# Nanobody mutations against an Ostreidae UPAR/Ly6 domain-containing protein

Target, a UPAR/Ly6 domain-containing protein from Ostreidae: MVRDICSIAELAPHPPIHCQVCGDYDSNIPCDLASVYKGSFVACTEGAYCMNDVVHEQGNVKTFKRCVNETVCRNLWMSQTSDQDHCTNYGNVMVSGDYSCHYCCTTDRCNRGLIPDPSTYYIKA

Starting nanobody, numbered sequentially like the target: QVQLQESGGGLVQAGGSLRLSCAASGSTSSFRSMGWYRQAPGKQREFVAISINGITKYAGSVKGRFTISRDNAKNTVYLQMNSLEPEDTAVYYCNVIYGNDEYWGQGTQVTVSA

The two are predicted to dock like this:
């Protein structure tokens, strides 16, 4: 009986990752500045990934942080952000007008600060 | 629950134009991300255009020919398709993401004849 304990543990659900969460992306309520850099991490019960949304609207920078699933990572990060120079070289490419960058990262506590470390970015084969 | 109603598809000759519409309704009254995808026979569904509020992005194959726009009061997104080519023949799907939920319309057929 003792020898099967490891097999049972390997069948258990993967533990949730922790993300910073602030603001409300769908309601356009951004994080305050302190929450972007110093916010607490919460366990993600509905998603396996962290997302930082960095939205430039009418001269203002709005940041949102949330737990997301793979569908959101594929849409907003892979399709809409990962091939945009002003997002992959954030701060080093001048953009006139409004734009947004949506960063999806995959490791526990990966989304501290404004932009996650590129080594943590979502990659889907 | 979000419901998407597409319209405006049809048959058009190469070089012609069509305007697709997609109205979103349900218990949620506003959406930041509304977009268009398409699927040709035997191919995977592919991105066409997205509107994130006033921010617009396009697939390279349609940039300069297609224009996405929206009417937020009607929760409606539009796709103006100009200079249509036979390669644009596909079923066009409206897409909305809200929270972690993804919603698709039933699709509207666009056929571009030579």
């Amino acid at each position: 009986m003792v020898r099967d304990i490891c097999s049972i543990a390997e069948l258990a659900p993967h533990p949730p990752i922790h993300c910073q969460v602030c603001g409300d992306y769908d309601s356009n309520i951004p994080c305050d500045l302190a929450s972007v850099y110093k916010g607490s991490f919460v366990a993600c019960t509905e998603g396996a990934y962290c997302m930082n949304d960095v939205v430039h609207e009418q001269g203002n920078v709005k940041t949102f942080k949330r737990c997301v699933n793979e569908t959101v990572c594929r849409n907003l990060w892979m399709s809409q952000t990962s091939d945009q120079d002003h997002c992959t070289n954030y701060g080093n490419v001048m953009v006139s007008g409004d734009y947004s960058c949506h960063y999806c990262c995959t490791t526990d506590r990966c989304n501290r600060g404004l932009i996650p470390d590129p080594s943590t970015y979502y990659i889907k084969a | 629950q979000v419901q998407l109603q597409e319209s405006g598809g049809g048959l058009v000759q190469a070089g012609g134009s069509l305007r697709l519409s997609c109205a979103a309704s349900g218990s949620t009254s506003s959406f930041r991300s509304m977009g268009w995808y398409r699927q040709a026979p035997g191919k995977q569904r592919e991105f066409v255009a997205i509107s994130i509020n006033g921010i617009t992005k396009y697939a390279g194959s349609v940039k300069g020919r297609f224009t996405i726009s929206r009417d937020n009061a009607k929760n409606t997104v539009y796709l103006q398709m100009n200079s249509l080519e036979p390669e644009d023949t596909a079923v066009y799907y409206c897409n909305v993401i809200y929270g972690n939920d993804e919603y698709w319309g039933q699709g509207t057929q666009v056929t571009v004849s030579a």

All structures and binding effects here are model predictions, and experiments might show otherwise.

## Step 1: K57->L

Binder K57, in CDR2, hydrogen-bonds to the backbone of target Q80 and S100 and rests against Q80. The predicted binding call for K57->L is a large loss. The variant has no reliable placement on the target. Leucine probably suits this polar spot poorly, offering only hydrocarbon to the backbone groups.

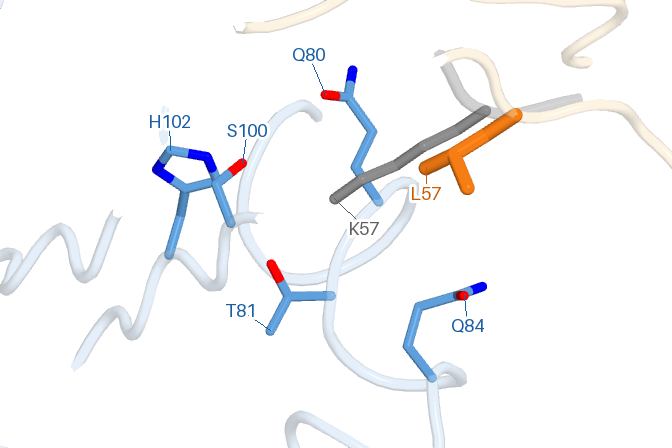
K57->L near target Q80 and S100, with the old side chain gray, the new one orange and target residues blue. Throughout, dashed lines are the polar contacts of just the one model drawn; the text goes by what most predictions agree on, which may be fewer bonds.

## Step 2: I50->F + I55->T + K57->L + N100->M

In CDR2, I50 and K57 contact target Q80, while I55 lies against target D98 and Y99. N100, in CDR3, touches target V68 and hydrogen-bonds to N69. This set sharply weakens predicted affinity, and the binding geometry is uncertain. K57->L alone could account for that, so the other mutations cannot be judged.

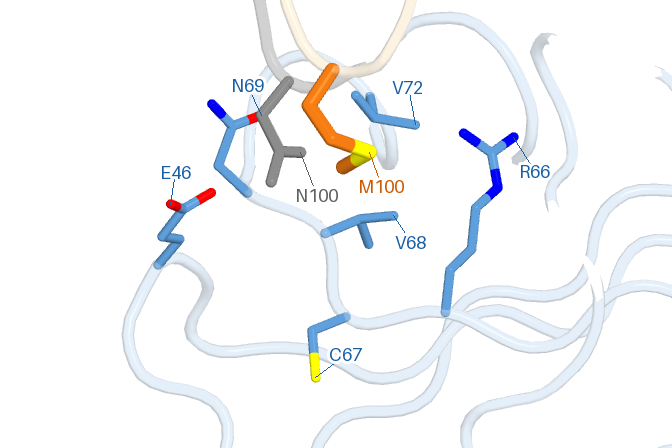
N100->M near target V68 and N69, with the variant overlaid on the earlier design's pose.

## Step 3: K57->F

An aromatic ring replaces the lysine that bonds to target Q80 and S100. Against the current lead, still the starting design, predicted affinity comes out far behind. Again no dependable complex emerges, suggesting that the site disfavors bulky hydrophobic groups.

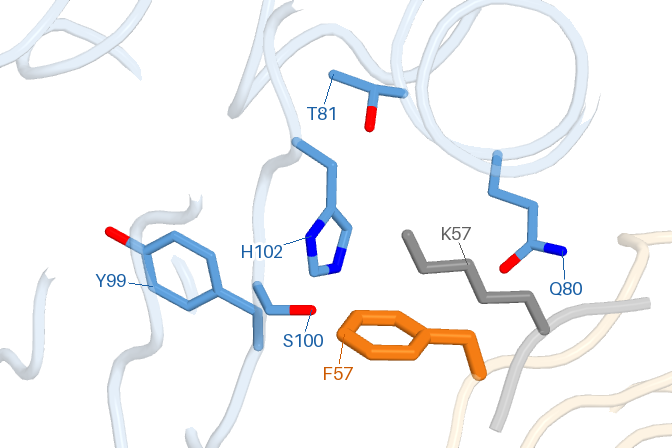
K57->F near target Q80, T81 and S100.

## Step 4: I97->L

I97, in CDR3, packs against N75 on a target helix. The computed call is a gain, and the variant becomes the current lead. L97 keeps N75 and also reaches target L76. Leucine branches farther from the backbone than isoleucine, which likely lets it make this added hydrophobic contact.

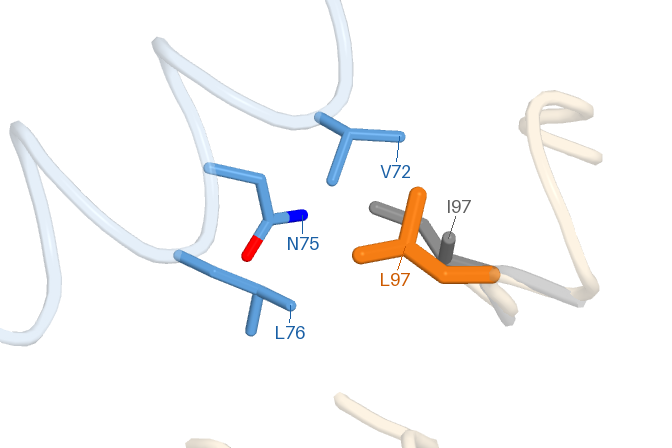
I97->L near target V72, N75 and L76.

## Step 5: L97->F

Phenylalanine replaces the leucine touching target N75 and L76. The mutation weakens predicted affinity, so L97 stays. F97 meets target T71, V72 and N75 but leaves L76, while binder R32 picks up target F64. Fitting against L76 appears to matter more than covering more of the helix.

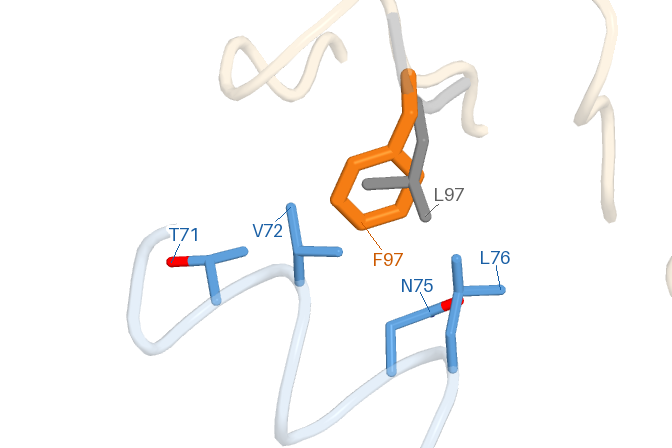
L97->F near target T71, V72, N75 and L76.

## Step 6: I52->L

I52, in CDR2, only grazes target Y25, L76, S100 and H102. The variant's modelled affinity comes out ahead, making it the current lead.

L52 settles against target L76 and Q80, and neighboring binder N53 gains hydrogen bonds to target Y25 and S100. Binder R32 loses its packing with target D26, as does binder I55 with S100. The benefit may come from reseating the loop as well as from leucine's own contacts.

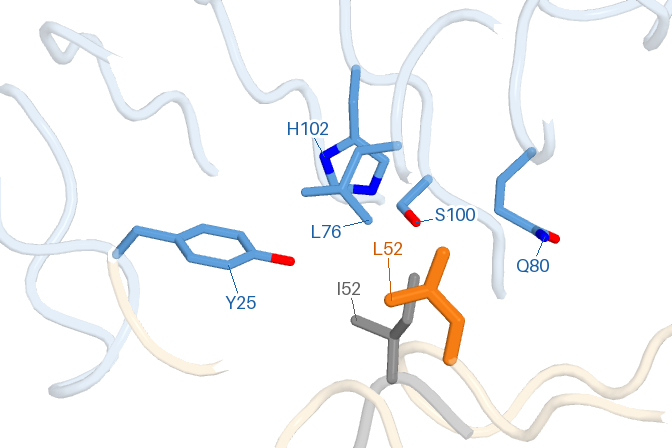
I52->L near target Y25, L76, Q80 and H102.

## Step 7: S33->N + N53->G + G54->S + I55->V

S33, in CDR1, and G54, in CDR2, have no persistent target contacts. N53 hydrogen-bonds to target Y25, S100 and H102, and I55 touches target D98 and Y99. The predicted call is a gain, and all four mutations enter the current lead.

N33 packs against and hydrogen-bonds to target Y25. S54 bonds to target E57 and D98, and binder V55 adds S100. G53 gives up the asparagine's bonds, and binder K57 loses a salt bridge to target D83. Polar groups at two previously idle positions plausibly outweigh these losses, though no single mutation can be credited.

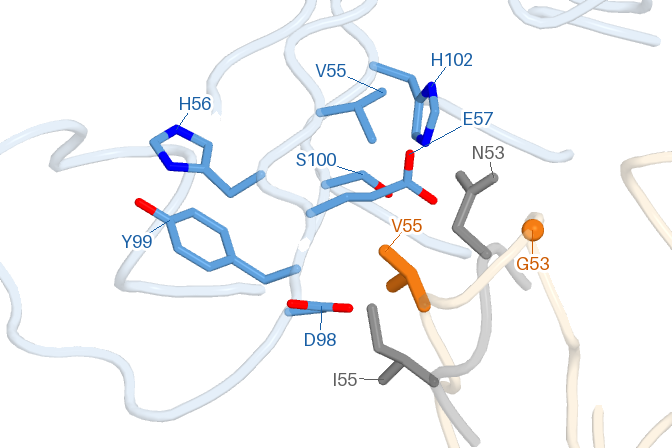
I55->V and N53->G near target E57, D98, Y99 and S100.

## Step 8: R32->Q + L52->I + G53->R + V55->Y

R32, in CDR1, hydrogen-bonds to target N28 and the Y25 backbone, packs against F64 and forms a salt bridge with E57. L52 touches target L76 and H102, G53 skims E57, and binder V55 covers D98 through S100. The set leaves predicted affinity about as is and is not kept.

Q32 contacts target Y25 and D26, I52 loses L76, and Y55 loses S100. R53 takes over the E57 salt bridge and touches N28, though it sits near the like-charged target K62. The relocated arginine may partly compensate for the one removed.

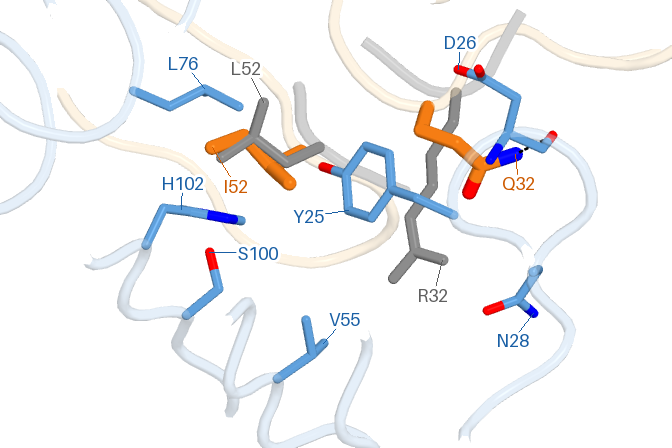
R32->Q and L52->I near target Y25, D26, N28 and H102.

## Step 9: R32->K + V55->A + K57->L + E102->L

Binder R32 engages the target's Y25 region, binder V55 touches D98 through S100, and K57 bonds to Q80 and S100. E102, in CDR3, lies against target T71 and hydrogen-bonds to N75. Predicted affinity falls far behind the current lead.

The nanobody adopts a different pose, in which none of the four new residues holds a lasting contact. K57->L is a likely contributor, given step 1.

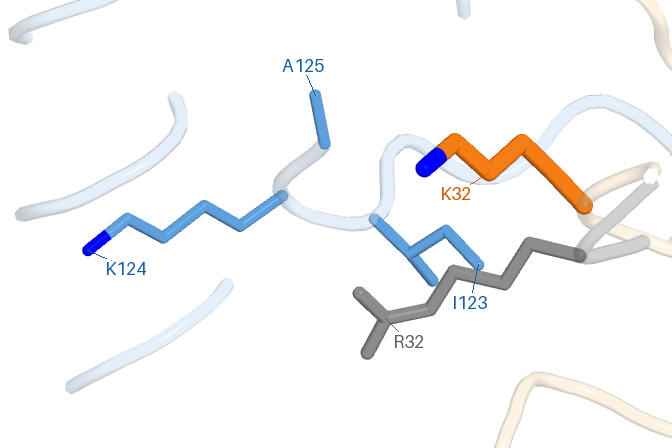
R32->K near target I123, K124 and A125, with the old binder overlaid on the new pose.

## Step 10: L52->P + S54->N + N95->T + Y98->N

L52 contacts target L76 and H102, and S54 bonds to target E57 and D98. In CDR3, N95 brushes target N75 and Y98 rests on target D26. The computed call is a large loss.

P52, N54 and N98 make only glancing contacts, and T95 makes no stable one. Framework F47 also leaves target Q80. Proline may distort CDR2, but the lost serine bonds and aromatic packing could matter too.

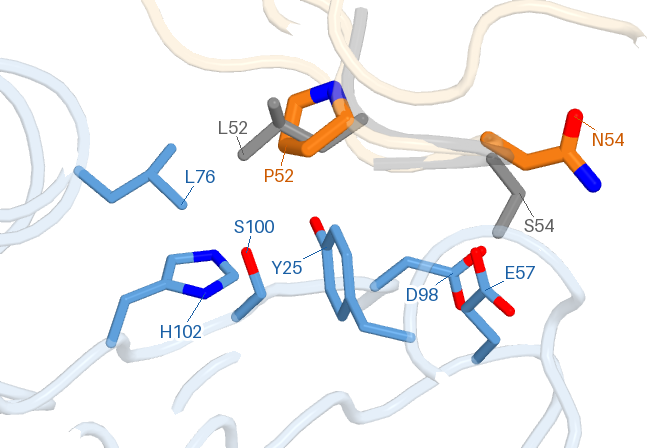
S54->N and L52->P near target E57, L76, D98 and H102.

## Step 11: R32->S

Serine replaces the arginine spanning target Y25, N28, E57 and F64. This greatly weakens predicted affinity.

S32 holds no steady contact. Binder S29 and F31 find new partners at target D26 through N28, but L52 loses L76 and H102. Serine is probably too short to bridge this patch, and the damage seems to spread to CDR2.

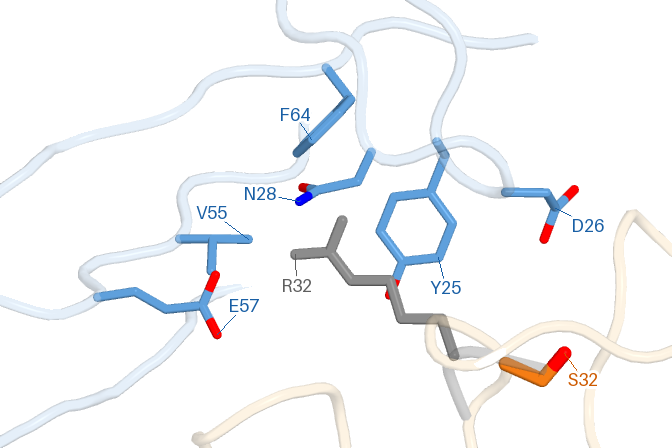
R32->S near target Y25, N28, E57 and F64.

## Step 12: R32->S + N33->V + N100->H + E102->Y

R32 and N33 both hydrogen-bond to target Y25. N100 bonds to the target backbone at C67 and N69, and E102 to N75. Modelled affinity comes out far behind, with no trustworthy arrangement of the complex. R32->S could explain this by itself, leaving the other mutations unresolved.

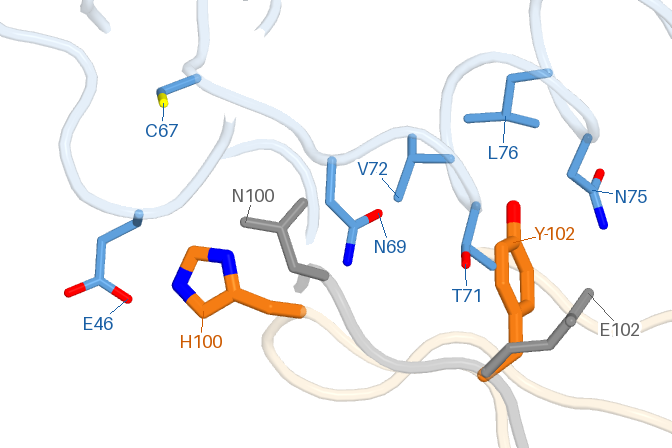
N100->H and E102->Y near target N69, T71 and N75, with the variant overlaid on the earlier design's pose.

## Step 13: N33->S + L52->I + V55->I + L97->I

These mutations restore starting residues. Beforehand, N33 bonds to target Y25, L52 and L97 both touch target L76, and binder V55 covers D98 through S100. The predicted call is a loss.

S33 and I52 make only faint contacts and I97 loses L76, while I55 keeps valine's partners. The result is consistent with undoing steps 4 and 6, and the lost Y25 bond may add to it.

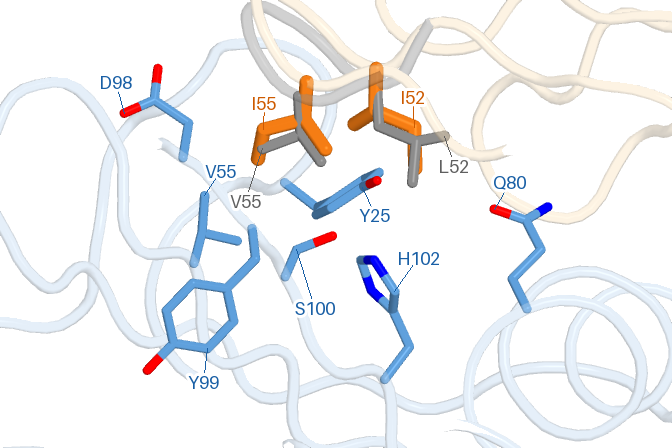
V55->I and L52->I near target Y25, D98, Y99 and S100.

## Step 14: I50->G

I50, in CDR2, now only lightly touches target N75 and Q80. Removing its side chain improves predicted affinity, and the variant becomes the current lead.

G50 remains marginally in contact with Q80. Framework F47 gains target S79, while L52 loses L76. The extra room may let the framework settle against the helix, but the contacts do not clearly explain the gain.

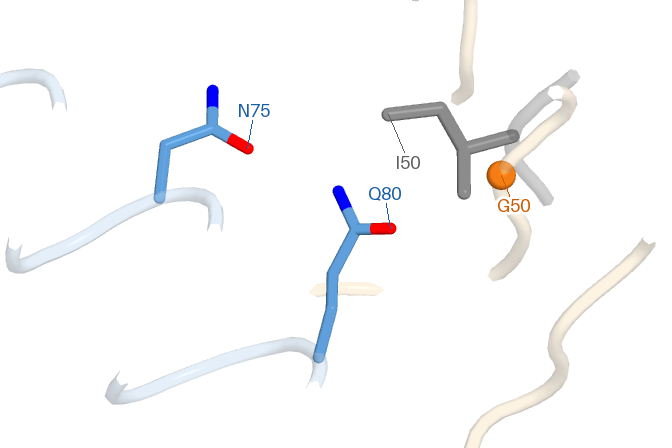
I50->G near target N75 and Q80.

## Step 15: K57->T

K57 packs against target Q80 and S100 and hydrogen-bonds to both. Predicted affinity with threonine comes out about even, and lysine stays.

T57 retains only the Q80 packing, so lysine's bonds and charge appear dispensable in this design. Leucine and phenylalanine may have suffered from hydrophobic bulk at a polar site, although they were tried in earlier backgrounds.

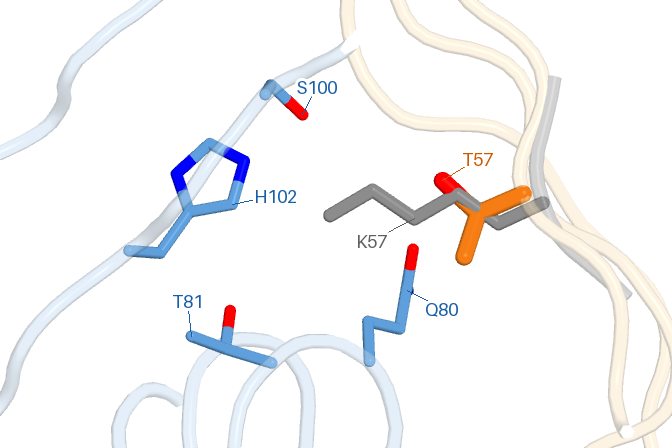
K57->T near target Q80 and S100.

## Step 16: G53->E

G53 sits at the fringe of target E57. The computed binding call is essentially no change, and glycine is retained. E53 also just grazes E57, probably staying too peripheral for the like charges to cost much.

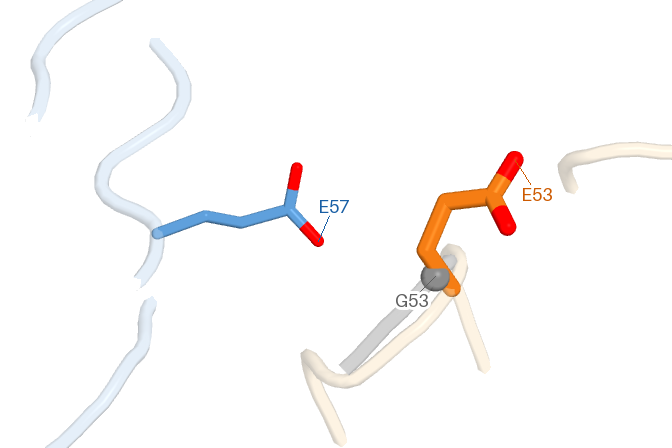
G53->E near target E57.

## Step 17: E102->Q

E102 rests on target T71 and hydrogen-bonds to N75. The mutation leaves predicted affinity roughly as is and is not carried forward. Q102 makes both contacts, suggesting that shape and hydrogen bonding count here more than negative charge.

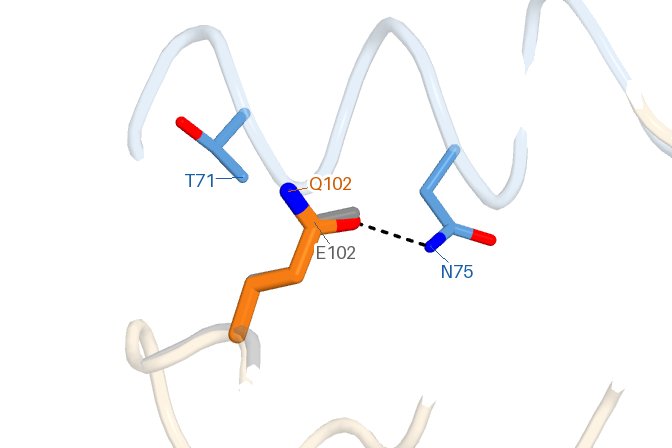
E102->Q near target T71 and N75.

## Step 18: V55->I

Binder V55 lies against target D98, Y99 and S100. Modelled affinity comes out level with the current lead, so valine stays. I55 keeps those partners and adds target E57, but an extra methyl beside an acidic residue apparently contributes little.

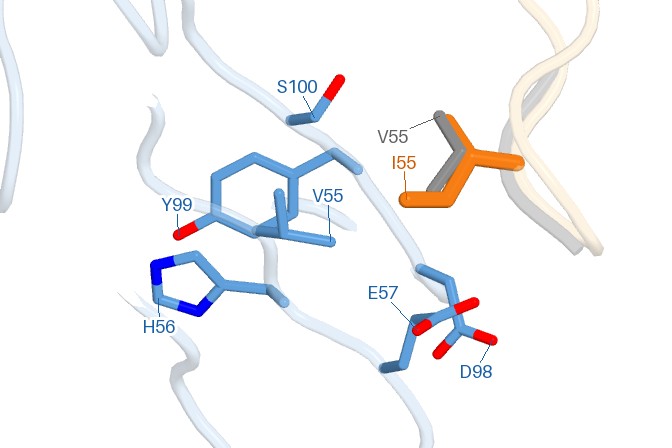
V55->I near target E57, D98, Y99 and S100.

## Resulting design

The best design is the step 14 variant, carrying S33->N + I50->G + I52->L + N53->G + G54->S + I55->V + I97->L. Its predicted binding is far better than that of the start, and its interface is modelled with confidence.

Final nanobody: QVQLQESGGGLVQAGGSLRLSCAASGSTSSFRNMGWYRQAPGKQREFVAGSLGSVTKYAGSVKGRFTISRDNAKNTVYLQMNSLEPEDTAVYYCNVLYGNDEYWGQGTQVTVSA

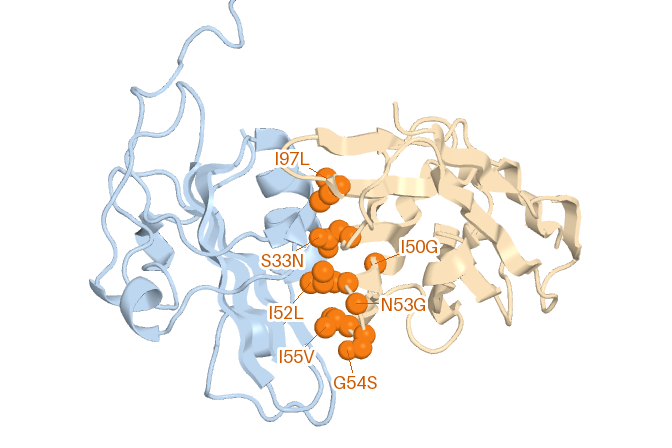
The final complex, with the target pale blue, the binder pale orange and side chains that differ from the start as orange spheres.

## What this target wants from a binder

Around target Y25 through N28, the predictions favor a long hydrogen-bonding side chain at binder position 32, supported by N33 and Y98. Arginine serves well, while glutamine holds even only in a set that also places arginine at 53.

Along the target helix, they favor leucine at binder 97, reaching L76, and glutamate or glutamine at 102. Binder Y37 and N95 also bond to target N75, and F47 covers S79 and Q80. Binder G99 and N100 hold target D26 and N69 through hydrogen bonds, though neither is tested alone.

In CDR2, they favor glycine at 50 and leucine at 52, which ends up against target V55. S54, introduced within a group, supplies bonds to target E57 and D98. Binder position 55 accepts valine or isoleucine, 53 tolerates glycine or glutamate, and 57 takes a polar residue, either lysine or threonine.

The predictions argue against leucine or phenylalanine at binder 57, serine at 32 and phenylalanine at 97.